# Designing an antibody against a HicA family toxin

The binder covers a target surface made of helices, loops and the edge of a sheet, where charged side chains lie beside hydrophobic ones. The target is a type II toxin-antitoxin system HicA family toxin from the Parcubacteria group, and the binder is an antibody Fv.

Target: MSSHNEIPDGITRDRFLRALKRLGWNISKIGGKGSHYMATWPRTKKSITIQYDFRKDVLRRIIKAMTTISGQTWDDVRHKY

Starting design: VH: QVQLVQSGGGVVQPGRSLKLSCLASGYTITSYWMNWVKQRPGRGLEWIGRILPDNGETHYNQDFKDRFTISRDKSKNTLYLQMNSLRPEDTAVYYCARRRILSLGDWGQGTLVTVSS VL: DIQMTQSPSTLSASVGDRVTITCKASENIYKLVSWYQQKPGKAPKLLIYGASDLHTGVPSRFSGSGSGTDFTLTISSLQPDDFATYYCGQTYGLPYTFGQGTKVEVK

The two are predicted to dock like this:
């Protein structure tokens, strides 16, 4: 439960997106009213959709995708969050 | 307290193989990229590769991928480096290191490998 | 591959000196640089992560700065314990790469 790599409750999307910018991701908005964002890793051009519905299970899937694309984990995110 | 305790080094003849071990304690290795780093005597640091122990995914520096294999045993909380067809230029201290905080944040004590006739 | 170039290779200094070591990346690595200290016979030890964040237990005389391609490690007042070799390293791209090292030695 208190592992450095466990995602806590209460993570907000806006703050998460700011952390991703600090971690080197390019953030862009997708479709106006949907309020979805896309995080793109500059070196590979690979992207992850950051949904408006920012539940913990969605966040876990995003972190897993980040690990594959950039090698970054929740431990990295929490240090920039 | 996180520790990475290394073993398995020694003196070997060219063309032989060695398997290095890195035992982790104070955490479970599954969710952290685990790395191997080479340092030749009096020289700098050279990254060999990494493994994500959860799923076994590996990435290698192309200079090493043909002769070196990274693996793990999750039940033993242990990381391995299999080194084949050893050459004199493989003489070095080999470190295991855990990726944390955007960095190689935790390091083992190093294992000396000497390849000579 | 991302090349990391450190300067200088060797630095002679006295206790109390302000020491500056630089590291240049061959491409934009944002702030994904770390600084390590290594003493003879010992493993590298993380000092600075994310270009400027001080690792736990590291004395406040150490600081880091920079973003993009140019990075600096500063020791504000060199202490006897600080004579060592220093490396920068990047974790932005694979393979991970390190500078060639800067040996800080007694003047």
């Amino acid at each position: 439960m208190s592992s450095h790599n466990e995602i806590p409750d209460g993570i907000t999307r806006d703050r998460f997106l700011r952390a991703l910018k600090r971690l080197g991701w390019n953030i862009s908005k997708i479709g106006g009213k949907g309020s979805h964002y896309m995080a793109t890793w500059p070196r590979t051009k690979k992207s992850i959709t950051i949904q408006y519905d920012f539940r913990k299970d969605v966040l876990r899937r995003i972190i897993k995708a980040m690990t594959t694309i950039s090698g970054q984990t929740w431990d990295d995110v929490r240090h920039k969050y | 307290q996180v520790q990475l305790v290394q073993s398995g080094g020694g003196v070997v003849q060219p063309g032989r193989s060695l398997k290095l071990s890195c035992l982790a304690s104070g955490y479970t290795i599954t969710s952290y990229w685990m790395n191997w780093v080479k340092q030749r005597p009096g020289r700098g640091l050279e990254w060999i590769g990494r493994i994500l122990p959860d799923n076994g995914e590996t990435h290698y520096n192309q200079d090493f991928k043909d002769r070196f294999t990274i693996s793990r045993d999750k039940s033993k909380n242990t990381l391995y480096l299999q080194m084949n067809s050893l050459r004199p230029e493989d003489t070095a201290v080999y470190y295991c290191a855990r990726r944390r905080i955007l960095s190689l944040g935790d390091w083992g004590q190093g294992t000396l490998v000497t390849v000579s006739s | 591959d991302i090349q990391m170039t450190q300067s200088p290779s060797t630095l002679s200094a006295s206790v109390g000196d302000r020491v500056t070591i630089t590291c240049k990346a061959s491409e934009n690595i944002y702030k994904l640089v770390s600084w390590y200290q290594q003493k003879p016979g010992k493993a590298p030890k993380l000092l600075i992560y994310g270009a400027s964040d001080l690792h736990t237990g590291v004395p406040s005389r150490f600081s880091g700065s920079g973003s993009g391609t140019d990075f600096t490690l500063t020791i504000s007042s060199l202490q006897p314990d600080d004579f060592a070799t220093y490396y920068c390293g990047q974790t932005y791209g694979l393979p991970y790469t390190f500078g060639q090292g800067t040996k800080v030695e007694v003047k």

Numbering runs sequentially along each chain. Binder residues are marked heavy or light; unmarked ones are the target's. All structures and binding effects are computed from a model of the interface, not measured. Each variant is compared with the parent, the best design so far, which stays unless replaced.

## Light tyrosine 92 to arginine

Problem: Light Tyr92, in CDR-L3, rests against Trp41 and Arg43 and hydrogen-bonds to the Arg43 backbone. Can arginine substitute?

Solution: Predicted affinity falls sharply, and no reliable binding arrangement emerges. Arginine probably fits Trp41 poorly and repels Arg43.

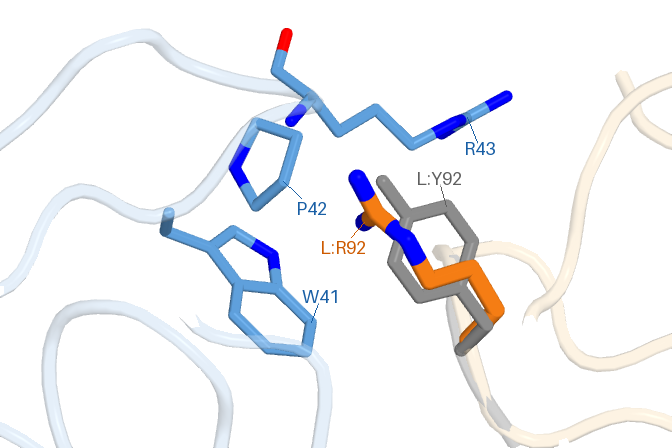
Light tyrosine 92 to arginine, overlaid on the parent's pose near Trp41, Pro42 and Arg43, with the old side chain gray, the new orange and target residues blue. In every panel, a dashed line is a polar contact in that particular model; only those that persist from model to model count as bonds in the text.

## Light tyrosine 30 to glutamine

Problem: Light Tyr30, in CDR-L1, leans on Pro42. What does glutamine do?

Solution: Predicted affinity holds steady. Glutamine lies against Gly24 instead, suggesting that the Pro42 contact is replaceable.

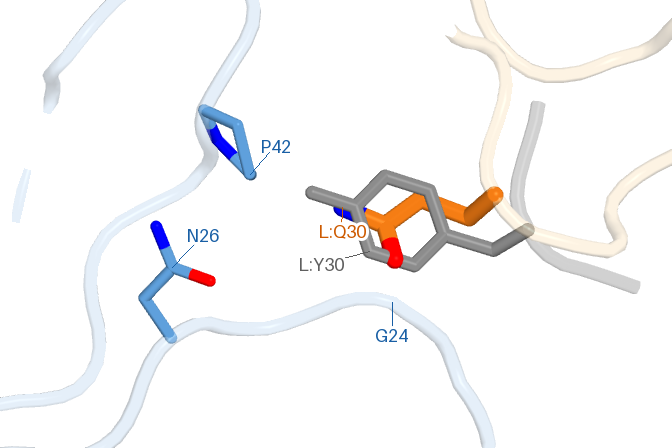
Light tyrosine 30 to glutamine, with Gly24, Asn26 and Pro42.

## Light leucine 94 to tryptophan

Problem: Light Leu94, in CDR-L3, hydrogen-bonds to Arg43 through its backbone. Does a larger side chain matter?

Solution: The variant is predicted to bind about equally well. The bond persists, and tryptophan adds no contact.

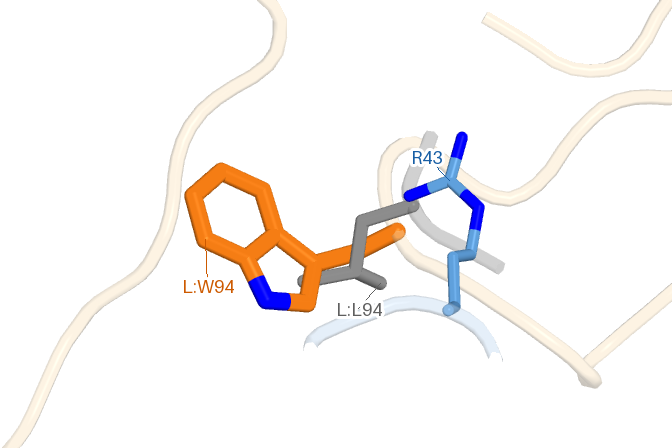
Light leucine 94 to tryptophan, with Arg43.

## Light alanine 51 to serine

Problem: Light Ala51, in CDR-L2, has no lasting target contact. What does a hydroxyl change?

Solution: The effect in silico is negligible. Serine likewise finds no partner.

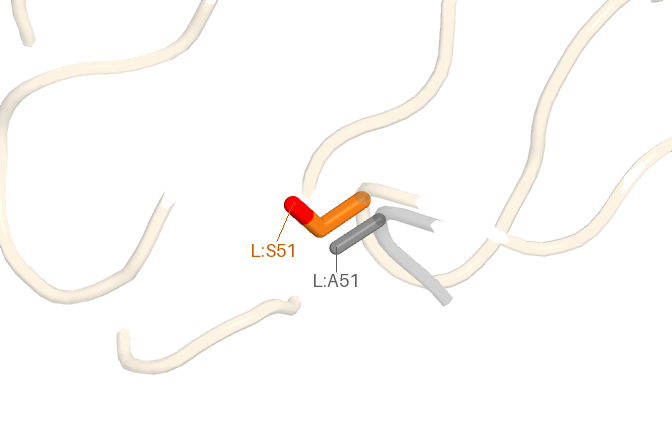
Light alanine 51 to serine, with no target residue close enough to draw.

## Heavy leucine 102 to proline, light tyrosine 92 to leucine

Problem: Heavy Leu102, in CDR-H3, touches Leu23 and Asp76 and hydrogen-bonds to Asp76 through its backbone. Light Tyr92 meets Trp41 and Arg43. What if both change?

Solution: The pair is expected to hurt badly, and the model finds no dependable pose. Proline lacks the backbone NH that likely binds Asp76, and leucine lacks tyrosine's ring and hydroxyl; either could contribute.

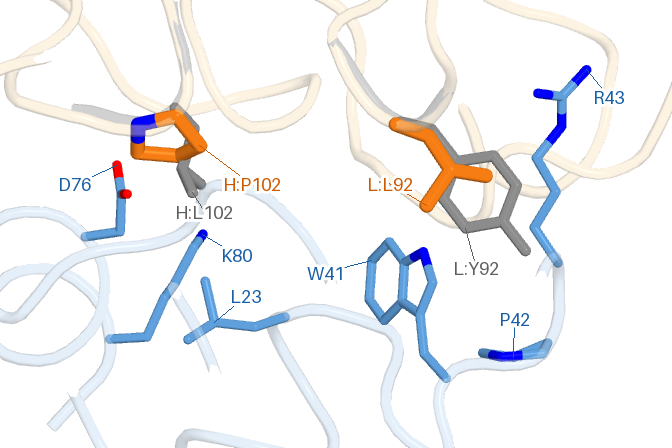
Heavy leucine 102 to proline and light tyrosine 92 to leucine, overlaid on the parent's pose near Leu23, Trp41, Arg43 and Asp76.

## Heavy tryptophan 33 to proline, light lysine 31 to glutamate

Problem: Heavy Trp33, in CDR-H1, covers Thr67 and Gly71 and hydrogen-bonds to the Gly71 backbone. Light Lys31, in CDR-L1, has no stable contact. How does this pair fare?

Solution: Predicted affinity rises, and the variant becomes the parent. Proline meets Thr73, while glutamate forms a salt bridge with Lys80. Heavy Leu52 and heavy Pro53 reach Thr68 and Thr67, and light Leu32 reaches Leu23, though other contacts lapse. Reduced bulk may allow a closer fit, and the charge reversal suits Lys80, but neither change is tested alone.

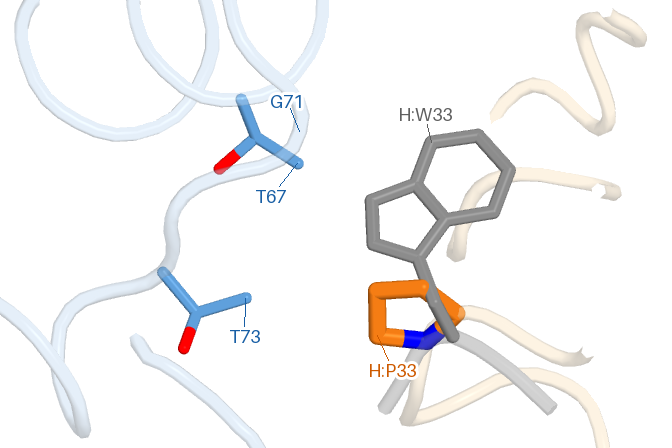
Heavy tryptophan 33 to proline, with Thr67, Gly71 and Thr73.

## Light glycine 93 to aspartate

Problem: Light Gly93, in CDR-L3, grazes Arg43. What does a negative charge do here?

Solution: Predicted binding is essentially unchanged. Aspartate forms a salt bridge with Arg43, but light Ile2 and light Leu94 lose their contacts with it, perhaps cancelling the gain.

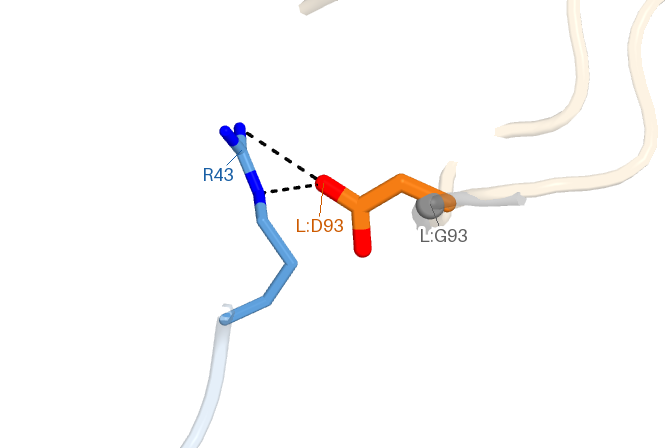
Light glycine 93 to aspartate, with Arg43.

## Heavy serine 31 to glutamate, heavy arginine 99 to glycine

Problem: Heavy Ser31, in CDR-H1, brushes Met1, and heavy Arg99, in CDR-H3, forms a salt bridge with Asp76. What follows from replacing both?

Solution: The variant underperforms severely in silico. Glutamate only skims Asn5, glycine holds nothing, and the binder shifts, losing light-chain contacts with Leu23 and His79. The missing salt bridge is a plausible cause, though glutamate may share responsibility.

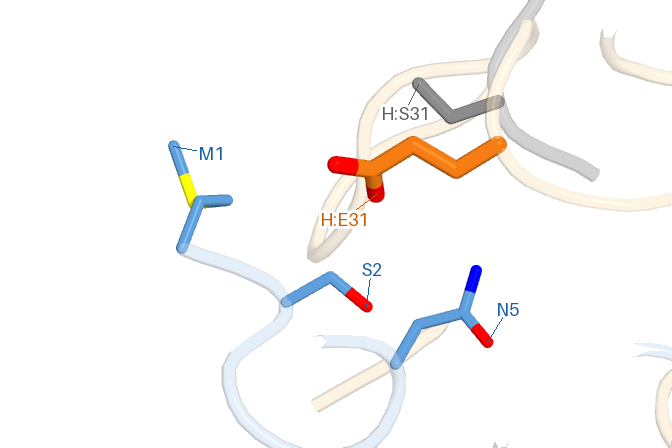
Heavy serine 31 to glutamate, with Met1, Ser2 and Asn5.

## Heavy leucine 102 to glutamine

Problem: Heavy Leu102 now sits against Asp76 and His79, keeping its backbone bond to Asp76. Does a polar amide suit this spot?

Solution: The change is predicted to diminish binding. Glutamine keeps the backbone bond, touches Leu23 and adds hydrogen bonds to Gln72 and Asp76, but leaves His79. These bonds may not repay the cost of burying a polar group.

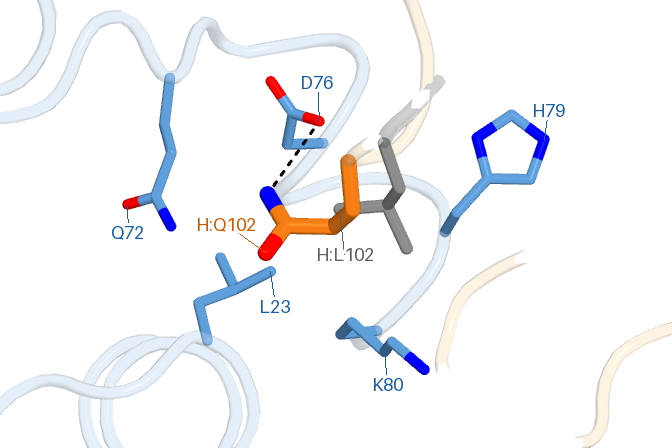
Heavy leucine 102 to glutamine, with Leu23, Gln72, Asp76, His79 and Lys80.

## Heavy leucine 102 to glutamate

Problem: What if the same leucine, beside Asp76 and His79, becomes acidic?

Solution: Predicted affinity falls steeply. The binder moves, placing glutamate against Trp41 and in a salt bridge with Arg43, while the bridges to Asp76 and Lys80 break. Repulsion from Asp76 probably drives the move.

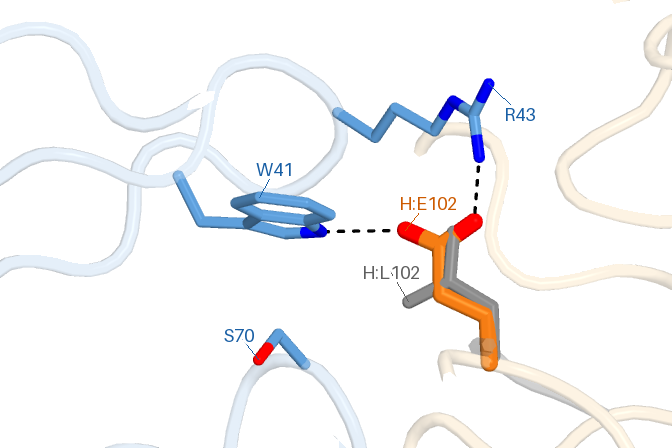
Heavy leucine 102 to glutamate, with the parent overlaid on the new pose near Trp41, Arg43 and Ser70.

## Heavy serine 31 to arginine, light glutamate 27 to tryptophan

Problem: Heavy Ser31 brushes Met1, and light Glu27, in CDR-L1, forms a salt bridge with Arg43. What happens when both grow larger?

Solution: The pair is predicted to boost binding, and both changes enter the parent. Arginine's backbone hydrogen-bonds to Asn5, while tryptophan only grazes Arg43. The salt bridge appears dispensable, but the contacts do not reveal which change helps.

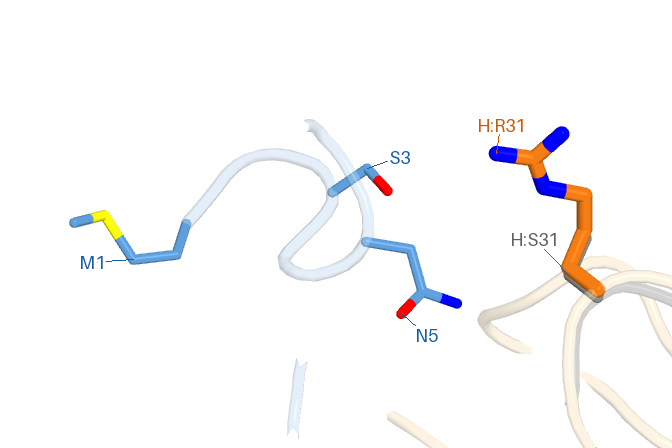
Heavy serine 31 to arginine, with Met1, Ser3 and Asn5.

## Heavy arginine 31 to phenylalanine, heavy leucine 52 to tryptophan

Problem: Heavy Arg31 binds Asn5 through its backbone, and heavy Leu52, in CDR-H2, rests on Thr67. Do aromatic rings fit?

Solution: This variant is predicted to bind far worse, with no trustworthy pose. Tryptophan may crowd the helix at Thr67, or phenylalanine may suit the polar N-terminus poorly.

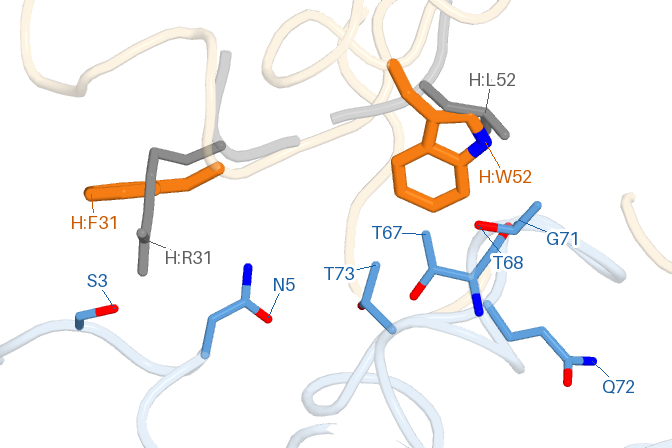
Heavy arginine 31 to phenylalanine and heavy leucine 52 to tryptophan, overlaid on the parent's pose near Asn5, Thr67 and Thr68.

## Light tyrosine 30 to threonine

Problem: Light Tyr30 now lies against Gly24. How does threonine compare?

Solution: The change is expected to hurt. Threonine scarcely reaches Gly24, light Tyr92 loses its hydrogen bond there, and light Leu32 leaves Leu23. Since glutamine was tolerated in an earlier parent, length may matter more than aromaticity.

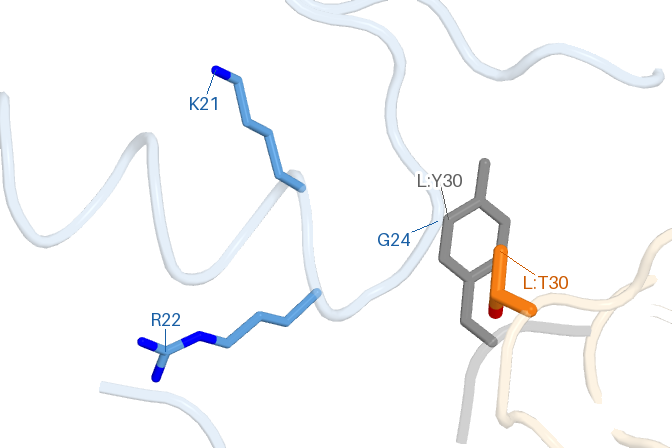
Light tyrosine 30 to threonine, with Lys21, Arg22 and Gly24.

## Light tyrosine 92 to threonine

Problem: Light Tyr92 now spans Gly24, Trp41 and Arg43 and hydrogen-bonds to the Gly24 backbone. Can a smaller hydroxyl-bearing residue serve?

Solution: Predicted affinity falls a long way. Threonine retains only the Trp41 contact, apparently too short to span the patch.

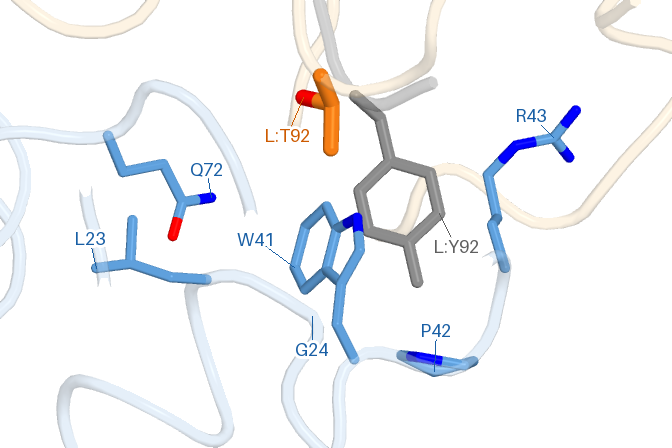
Light tyrosine 92 to threonine, with Gly24, Trp41, Arg43 and their neighbors.

## Heavy leucine 102 to valine, light tyrosine 92 to leucine

Problem: Heavy Leu102 holds Asp76, and light Tyr92 links Gly24, Trp41 and Arg43. What do smaller hydrophobic residues do?

Solution: The variant underperforms in silico. Valine preserves the Asp76 contacts; leucine keeps Trp41 and Arg43 but loses Gly24, which may explain the decline. The milder result than with proline hints that the backbone NH at heavy 102 matters, although the parents differ.

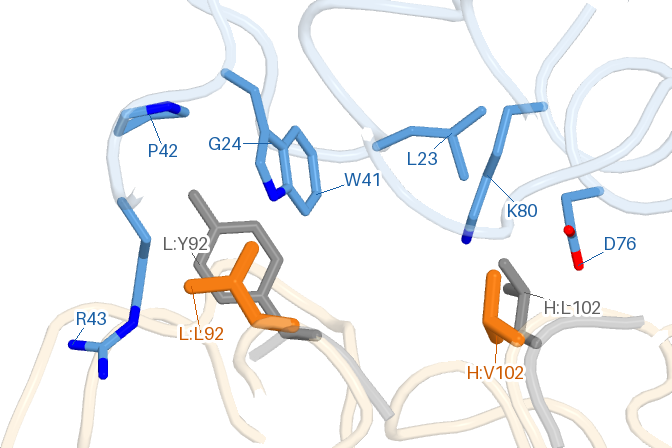
Heavy leucine 102 to valine and light tyrosine 92 to leucine, with Gly24, Trp41, Arg43 and Asp76.

## Light aspartate 53 to glutamine

Problem: Light Asp53, in CDR-L2, touches and hydrogen-bonds to His79. What does a neutral amide do?

Solution: The variant outperforms the parent in silico and replaces it. Glutamine makes no lasting contact, while heavy Arg100 settles against Asp75, though near the like-charged Arg78. The contacts do not clearly explain the gain.

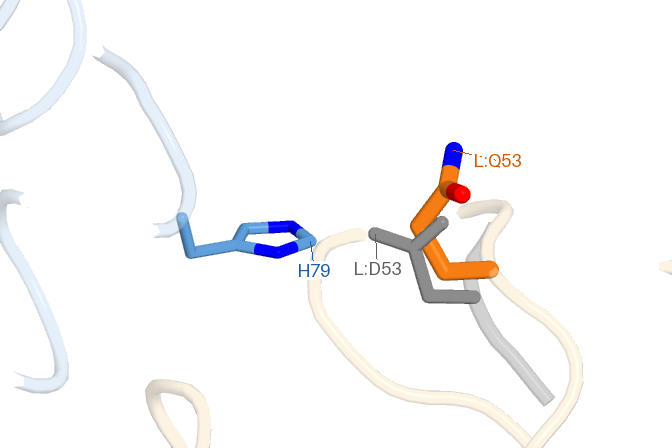
Light aspartate 53 to glutamine, with His79.

## The resulting design

The best design carries heavy Arg31 and Pro33 with light Trp27, Glu31 and Gln53. It is predicted to bind far better than the start, with a confidently modelled interface.

Final design: VH: QVQLVQSGGGVVQPGRSLKLSCLASGYTITRYPMNWVKQRPGRGLEWIGRILPDNGETHYNQDFKDRFTISRDKSKNTLYLQMNSLRPEDTAVYYCARRRILSLGDWGQGTLVTVSS VL: DIQMTQSPSTLSASVGDRVTITCKASWNIYELVSWYQQKPGKAPKLLIYGASQLHTGVPSRFSGSGSGTDFTLTISSLQPDDFATYYCGQTYGLPYTFGQGTKVEVK

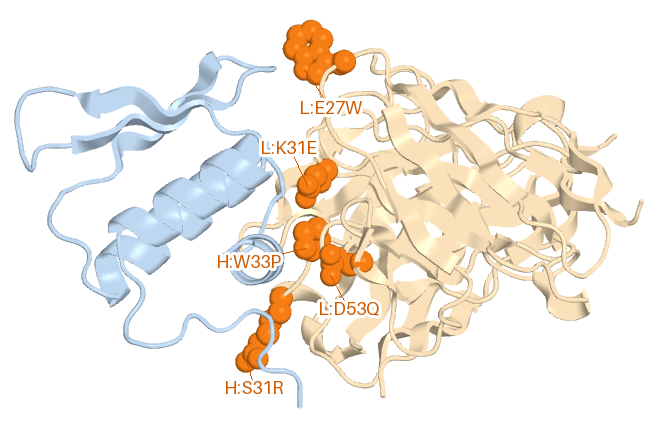
The final complex, with the target pale blue, the binder pale orange and side chains that differ from the start as orange spheres.

## What this target wants

The predictions favor a CDR-H3 that grips Asp75 and Asp76, using salt bridges from heavy Arg99 and Arg100 and backbone bonds from heavy Ile101 and Leu102. Heavy 102 does best as leucine, hydrophobic and with a free backbone NH. Light 92 does best as tyrosine, reaching across Gly24, Trp41 and Arg43, while light 30 seems to need a fairly long side chain.

With less certainty, because the changes come in pairs, the predictions favor compact proline at heavy 33, glutamate at light 31 facing Lys80, and heavy Arg31 with light Trp27. Light 53 does better as glutamine than as aspartate.

They disfavor arginine or short side chains at light 92, polar or acidic ones at heavy 102, and probably proline there, loss of heavy Arg99, or paired aromatics at heavy 31 and 52. Extra polar contacts alone, such as another salt bridge to Arg43, need not raise predicted affinity.